# Side-chain replacements in a minibinder against a Butyrivibrio DUF5082 protein

The target was a DUF5082 domain-containing protein from Butyrivibrio, or possibly one domain of it. The site ran along its helices, a long hydrophobic surface bordered by charged side chains, and was met by two helices and the N-terminal loop of a 65-residue minibinder.

Target sequence: MGRHSEIHELEREIARCEEELRVLDSKERIIRRLQAEIADEVETPVKSYDMTLADGFRGTLESNAEDMKSQIYSETRRAQDHTSEFLSDMARARERIREHIEKCQRRIDHLWAEIEAESRNNAM

Starting binder: MKIFRADGGEMTEEKIDNAIEAMKLYKLIKEALKKGDPEKALEIVKMYPDGMKNPNKPVKPIEEQ

The predicted pose of the binder on its target:
Amino acid sequence: MGRHSEIHELEREIARCEEELRVLDSKERIIRRLQAEIADEVETPVKSYDMTLADGFRGTLESNAEDMKSQIYSETRRAQDHTSEFLSDMARARERIREHIEKCQRRIDHLWAEIEAESRNNAM
Amino acid sequence: MKIFRADGGEMTEEKIDNAIEAMKLYKLIKEALKKGDPEKALEIVKMYPDGMKNPNKPVKPIEEQ
Repeated sequence: MGRHSEIHELEREIARCEEELRVLDSKERIIRRLQAEIADEVETPVKSYDMTLADGFRGTLESNAEDMKSQIYSETRRAQDHTSEFLSDMARARERIREHIEKCQRRIDHLWAEIEAESRNNAM
Repeated sequence: MKIFRADGGEMTEEKIDNAIEAMKLYKLIKEALKKGDPEKALEIVKMYPDGMKNPNKPVKPIEEQ
């Protein structure tokens, strides 16, 4: 494969990697929005819910409501922690893709330097 | 399906989409809480972490419950 053909192949690989980064960015925004919505719509209301305001509420029913709120809150926190771990995995994938782009760019620069050096020598 | 690849990457668009679908179950949790059905809410909230933990496995439909 000649140097110009290798450069074009590397440029195509960079374009593929850049598209992958755009998709990851888009999906990450969706996940972060959902994480915030879950915190606001489920986690916070469950934490602050007061069953003692219900008509006729007494004794055992109040204790069961507190146990149930505690379980829902705990499971929601666990799920939010898993979401944060997933976002970290996505960030690592993005970093690997960026590192690959940098490698391709360095190779392209090296190939151009070789082409220019050969052209100068031949002109002499 | 698209595979994100850099140095043998493990993240895929399918894994991400499955995680997103699992997170959308929160809408059913919210509705159950509004209807005063915390037992239903708890049942659903236990399901959604499975999608985040095993993103290759879709979360089961609610009609099973």

Every structure and binding outcome described here was computed, not measured. Each variant was built on the baseline, the best design up to that point. All replacements were in the binder and came in pairs, so their individual effects remained matters of inference.

## 1. p.Ala6Lys/p.Ala41Val

This variant's predicted affinity sank far below that of the starting design. Ala6, in the loop, had packed against target Arg96, which lysine only grazed. Val41 in helix 2 made fuller contact with target Ile72, but the binder's Lys30 lost its packing on target Glu41. Both replacements enlarged a small side chain and may have shifted the fit.

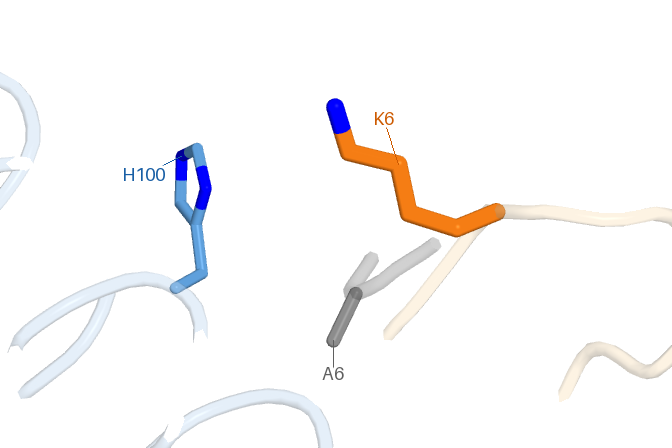
p.Ala6Lys near target His100, with the old binder overlaid on the new pose (old side chain gray, new orange, target blue). Only one of the repeated predictions is pictured each time, with dashes for its possible hydrogen bonds; the discussion ignores those that don't recur across predictions.

## 2. p.Pro38Leu/p.Tyr48Met

With these helix 2 replacements, predicted binding came out much stronger, and the variant became the baseline. Pro38 had touched only target Met68, whereas leucine also reached Ala65 and Lys69, plausibly covering more nonpolar surface. Met48 kept tyrosine's contacts with target Ile38 and Ala79. The binder's Lys53 also ceased to sit near the like-charged target Arg78.

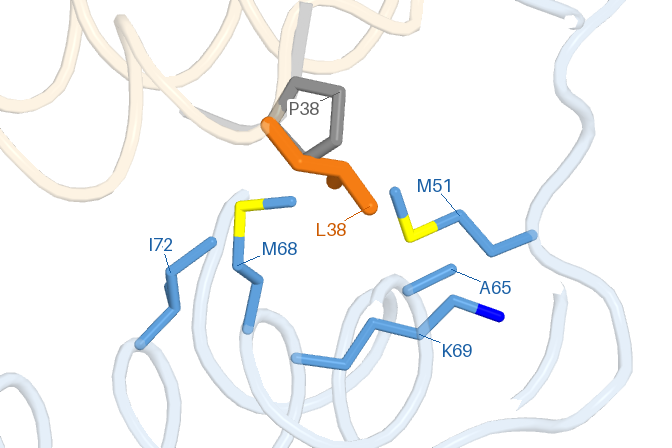
p.Pro38Leu with target Ala65, Met68, Lys69 and Ile72.

## 3. p.Ile3Leu/p.Met11Leu

Modelled binding by this variant trailed that of the baseline, which was kept. Leu3 packed on target Glu20, which isoleucine had only brushed. Further along the loop, Met11 had spanned target Phe86, Asp89, Met90 and Ala93, but leucine retained only Phe86 and Met90. The shorter, branched side chain probably covered this patch less well.

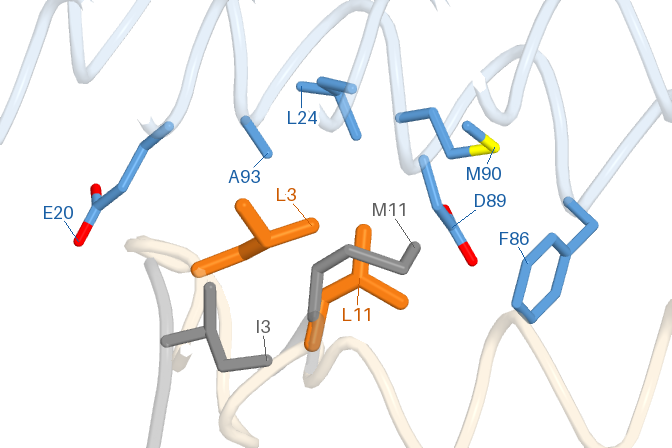
p.Met11Leu and p.Ile3Leu with target Glu20, Phe86, Asp89, Met90 and Ala93.

## 4. p.Met11Leu/p.Tyr26His

After these replacements, the binder showed a loss in predicted affinity, and the baseline stood. Leu11 again missed target Asp89 and Ala93. Tyr26, in helix 1, had packed against target Leu34, Glu37, Ile38, Glu41 and Val42 while hydrogen-bonding to Glu37. Histidine hydrogen-bonded to both glutamates, but its smaller, more polar ring gave up Leu34 and Val42, which may have added to the cost.

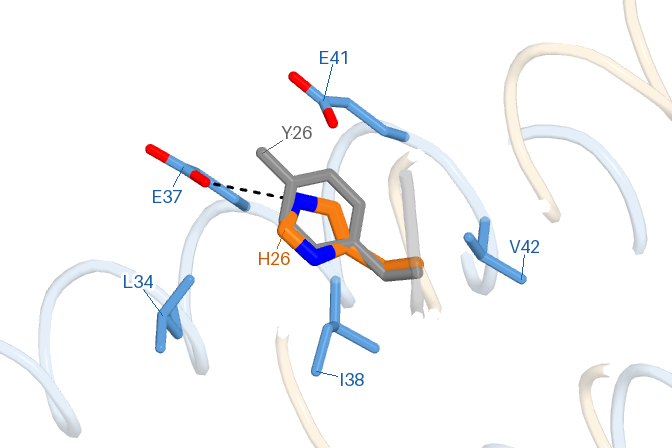
p.Tyr26His with target Leu34, Glu37, Ile38, Glu41 and Val42.

## 5. p.Tyr26Met/p.Ala41Gly

In this variant, the modelled association was far weaker than in the baseline, and it was dropped. Met26 packed only on target Glu37 and Ile38, without tyrosine's hydrogen bond. Gly41, like alanine, scarcely reached target Ile72, though glycine's flexibility could have destabilized helix 2.

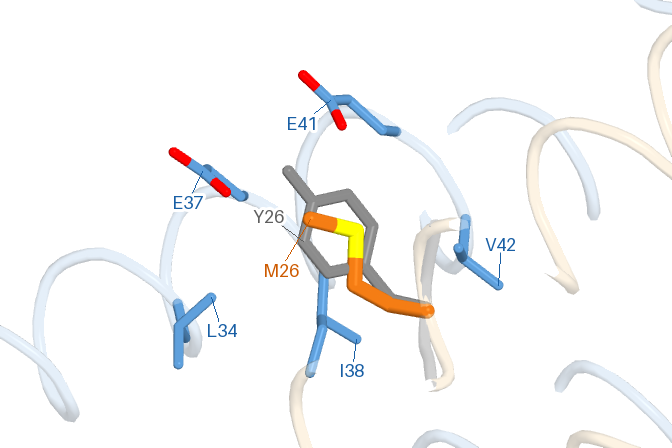
p.Tyr26Met with target Leu34, Glu37, Ile38, Glu41 and Val42.

## 6. p.Arg5Lys/p.Leu33Pro

This variant's predicted affinity fell far below the baseline's, and it was discarded. Arg5 had made a salt bridge and a backbone hydrogen bond with target Glu20, while Leu33 had rested on target Val42, Val46 and Met51. The new complex could not be placed reliably, so its contacts were unknown. Proline, lacking an amide hydrogen, may have disrupted helix 1.

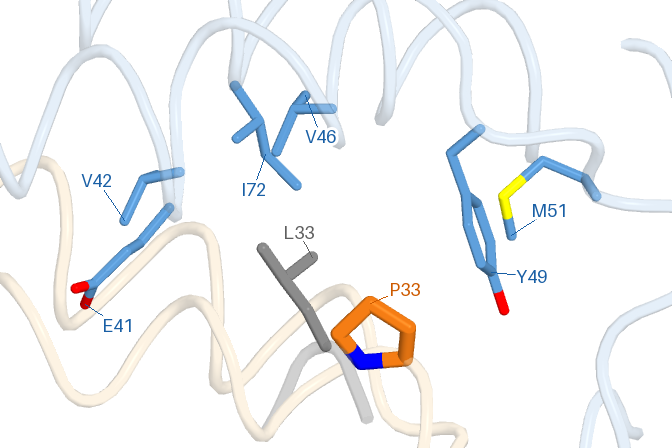
p.Leu33Pro with target Val42, Val46 and Met51.

## 7. p.Phe4Leu/p.Asp37Pro

Here computed binding came out much weaker, leaving the baseline in place. Phe4 had lain against target Glu20, Val23, Leu24 and Ile97. The smaller leucine merely grazed target Arg96, and the neighbouring Arg5 lost its backbone hydrogen bond to Glu20, suggesting a loosened loop. Neither residue at binder position 37 touched the target consistently.

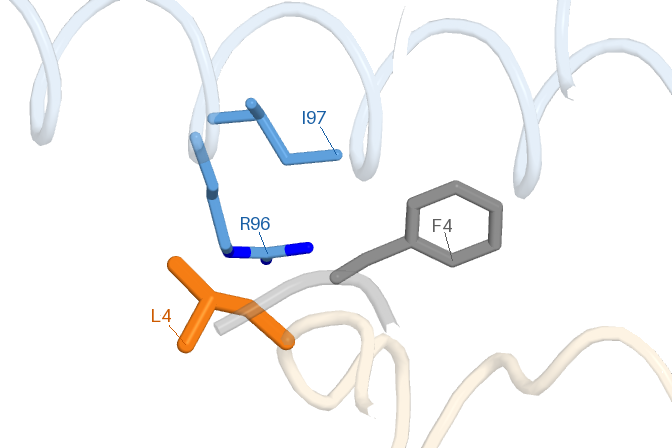
p.Phe4Leu with target Arg96 and Ile97, the old binder overlaid on the new pose.

## 8. p.Asp17Tyr/p.Met52Ile

Predicted binding by this variant resembled that of the baseline, which was retained. Tyr17 in helix 1 made no lasting contact, and the salt bridges from binder Asp17 and Glu13 to target Lys27 both vanished. In helix 2, Ile52 kept target His82 and exchanged Thr83 for Ala79. The bridges apparently mattered little, unless the new packing compensated.

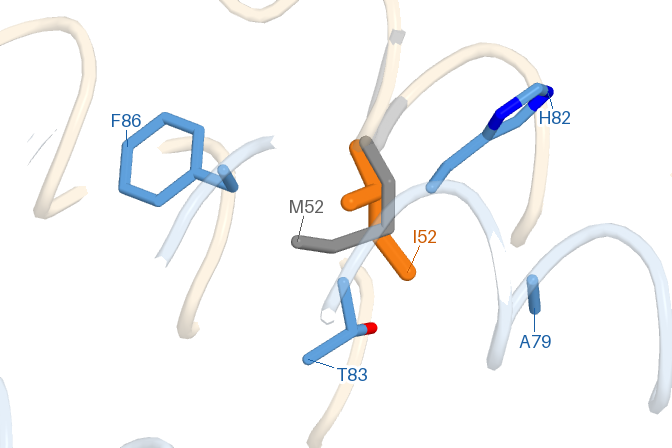
p.Met52Ile with target Ala79, His82 and Thr83.

## 9. p.Asp7Glu/p.Lys35Gln

These replacements brought a loss in expected affinity and were not kept. Asp7, in the loop, had packed on target Ala93 and formed a salt bridge with Arg96. Glutamate only packed against Arg96, so its extra methylene seemed to spoil the geometry despite the conserved charge. Binder position 35 had no steady partner before or after.

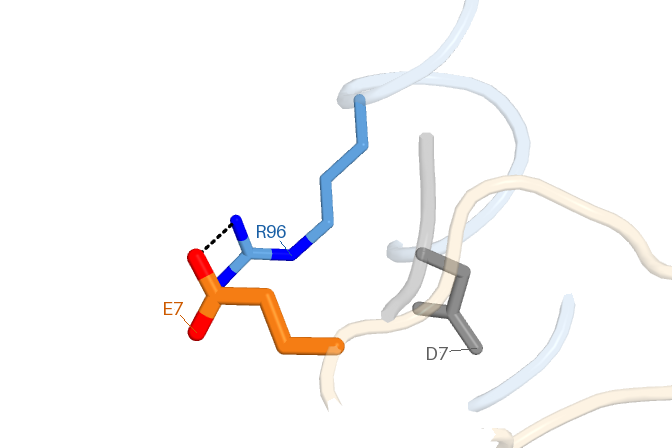
p.Asp7Glu with target Arg96, the old binder overlaid on the new pose.

## 10. p.Ile3Leu/p.Lys15Val

In this variant, the predicted association was stronger, making it the new baseline. Val15 in helix 1 packed on target Phe86, which lysine had hardly touched, a natural nonpolar pairing. The loop also rearranged: Leu3 settled on target Ala93 and Ile97, Met1 on Ile97 and His100, and Arg5 on Phe86, while Phe4 left Glu20 and Leu24. Leu3 had sat differently in variant 3, so its contribution probably depended on context.

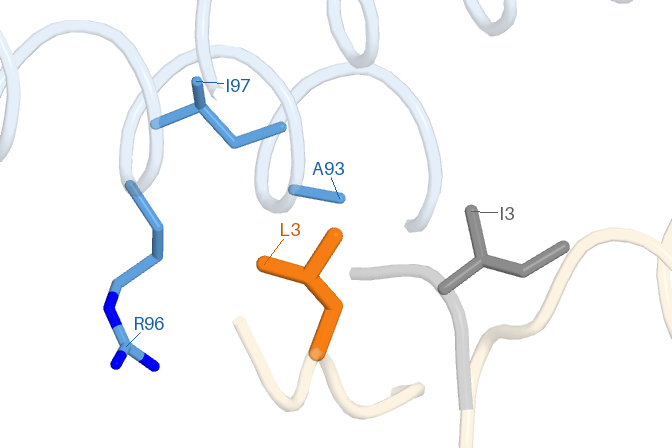
p.Ile3Leu with target Ala93, Arg96 and Ile97, the old binder overlaid on the new pose.

## 11. p.Met23Val/p.Leu38Gln

This variant's modelled affinity dropped far below that of the baseline, which stayed. Met23 had reached from helix 1 to target Ile31, Leu34, Gln35, Ile38 and Thr83, and the short valine kept only Leu34. Polar Gln38 retained target Met68 but lost Ala65 and Lys69. Thinner packing under both binder helices was the likely cause.

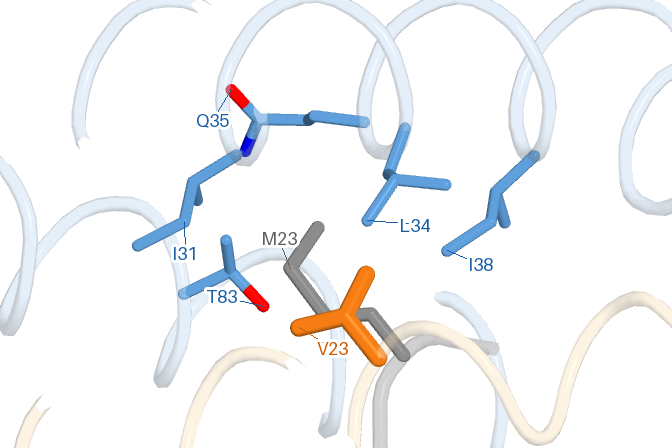
p.Met23Val with target Ile31, Leu34, Gln35, Ile38 and Thr83.

## 12. p.Arg5Gln/p.Ile20Thr

With this pair, predicted binding came out much weaker, and neither replacement was carried forward. Ile20 in helix 1 had packed on target Ile30 and Ile31, which the smaller, polar threonine only skimmed. Gln5 lost arginine's packing on target Phe86 and Asp89, and the binder's Met1 left Ile97 and His100. Either region could have accounted for the decline.

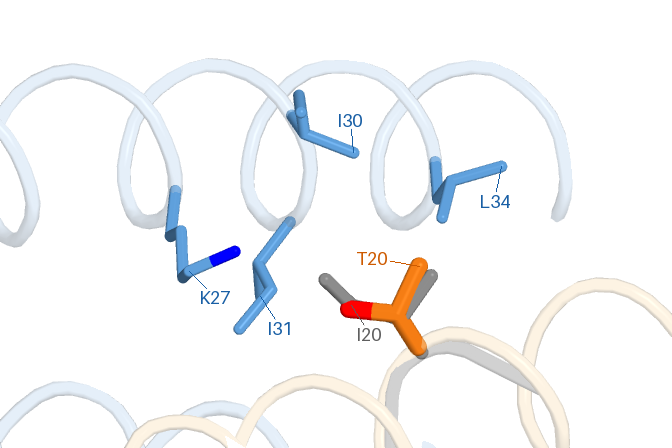
p.Ile20Thr with target Ile30, Ile31 and Leu34.

## 13. p.Ala6Asp/p.Tyr26Phe

Computed binding by this variant lagged far behind the baseline, which held. Phe26 kept most of tyrosine's packing but lost target Glu41 and, lacking the hydroxyl, the hydrogen bond to Glu37. Asp6 exchanged a backbone hydrogen bond to target Asp89 for a salt bridge with Arg96, while Leu3 left Ala93 and Ile97. Both charges tried at position 6 thus accompanied losses, hinting that size mattered more than sign.

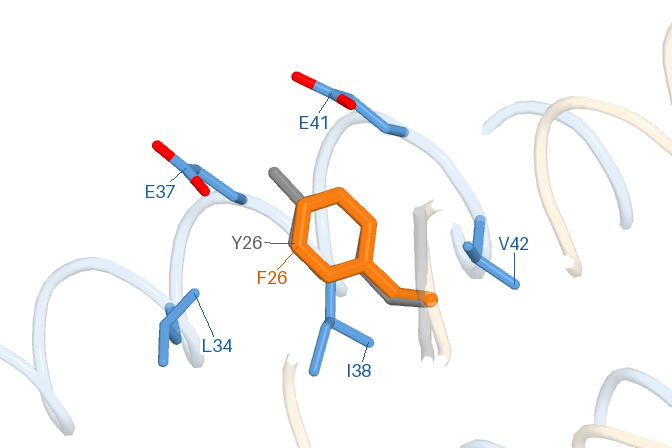
p.Tyr26Phe with target Leu34, Glu37, Ile38, Glu41 and Val42.

## 14. p.Met11Phe/p.Val45Ile

After these replacements, the binder showed a large loss in predicted affinity, and the baseline was unchanged. Phe11 kept methionine's partners and added target Ala93, but Leu3 lost that same residue and Met1 left Ile97 and His100. The rigid ring may have crowded the N-terminus. In helix 2, Ile45 kept target Ile72 and Glu75 but lost Thr76.

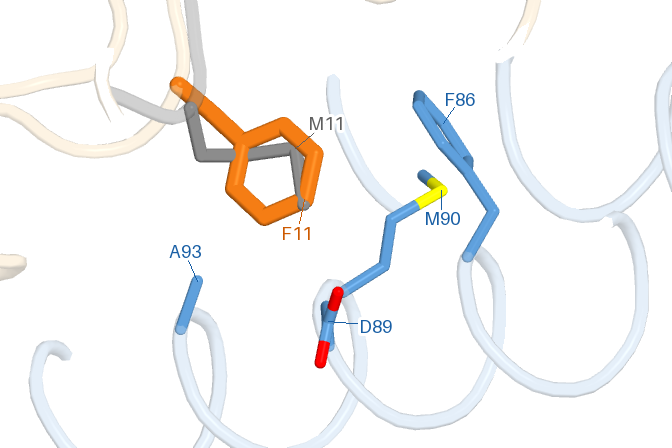
p.Met11Phe with target Phe86, Asp89, Met90 and Ala93.

## 15. p.Met1Thr/p.Ala19Met

In this variant, the modelled association was weaker, so it was set aside. Met1 had packed on target Arg96, Ile97 and His100, with a backbone hydrogen bond to Glu20. Threonine held no stable contact, and Leu3 lost Ala93 and Ile97. Met19 in helix 1 added target Thr83 to alanine's Phe86 contact, apparently without making up the difference.

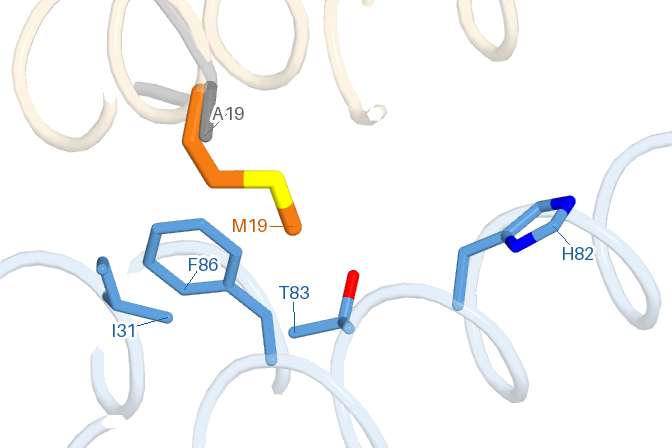
p.Ala19Met with target Thr83 and Phe86.

## 16. p.Leu3Ile/p.Met48Tyr

This variant's predicted affinity sank far below the baseline's, and both reversions were rejected. Ile3 still packed on target Ala93 and Ile97, and Tyr48 on target Ile38 and Ala79, so the contacts did not explain the result.

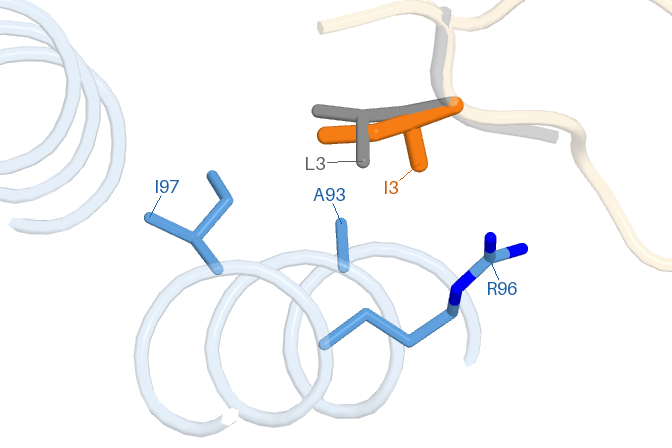
p.Leu3Ile with target Ala93, Arg96 and Ile97.

## The final design and the target's preferences

The best design was variant 10, carrying p.Ile3Leu/p.Lys15Val/p.Pro38Leu/p.Tyr48Met. Its interface was modelled with confidence, and its predicted binding far exceeded that of the starting design.

Final binder: MKLFRADGGEMTEEVIDNAIEAMKLYKLIKEALKKGDLEKALEIVKMMPDGMKNPNKPVKPIEEQ

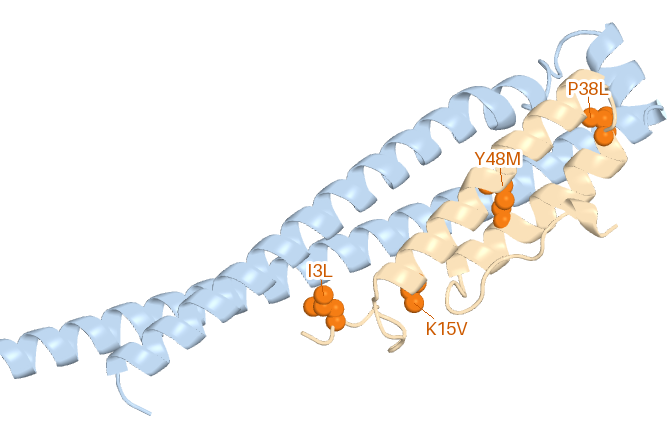
The final complex, target pale blue and binder pale orange, with side chains that differ from the start as orange spheres.

The predictions favored nonpolar side chains of the right reach along the whole site. In the binder's loop, these were Met1 and Leu3 over target Ile97, and flexible Met11 over Phe86 and Met90. Helix 1 did best with Val15 on target Phe86, Ile20 on Ile30 and Ile31, and long Met23 reaching Ile38 and Thr83. At binder position 26, only tyrosine combined broad packing with a hydrogen bond to target Glu37. Helix 2 did best with Leu38 near target Met68 and Met48 over Ile38 and Ala79.

Allowing for the paired replacements, the predictions argued against shortening these side chains or making them polar, placing proline in helix 1, and putting larger, charged residues at binder position 6. Salt bridges to target Lys27 looked dispensable, and added polar contacts never rescued a variant that had lost hydrophobic packing.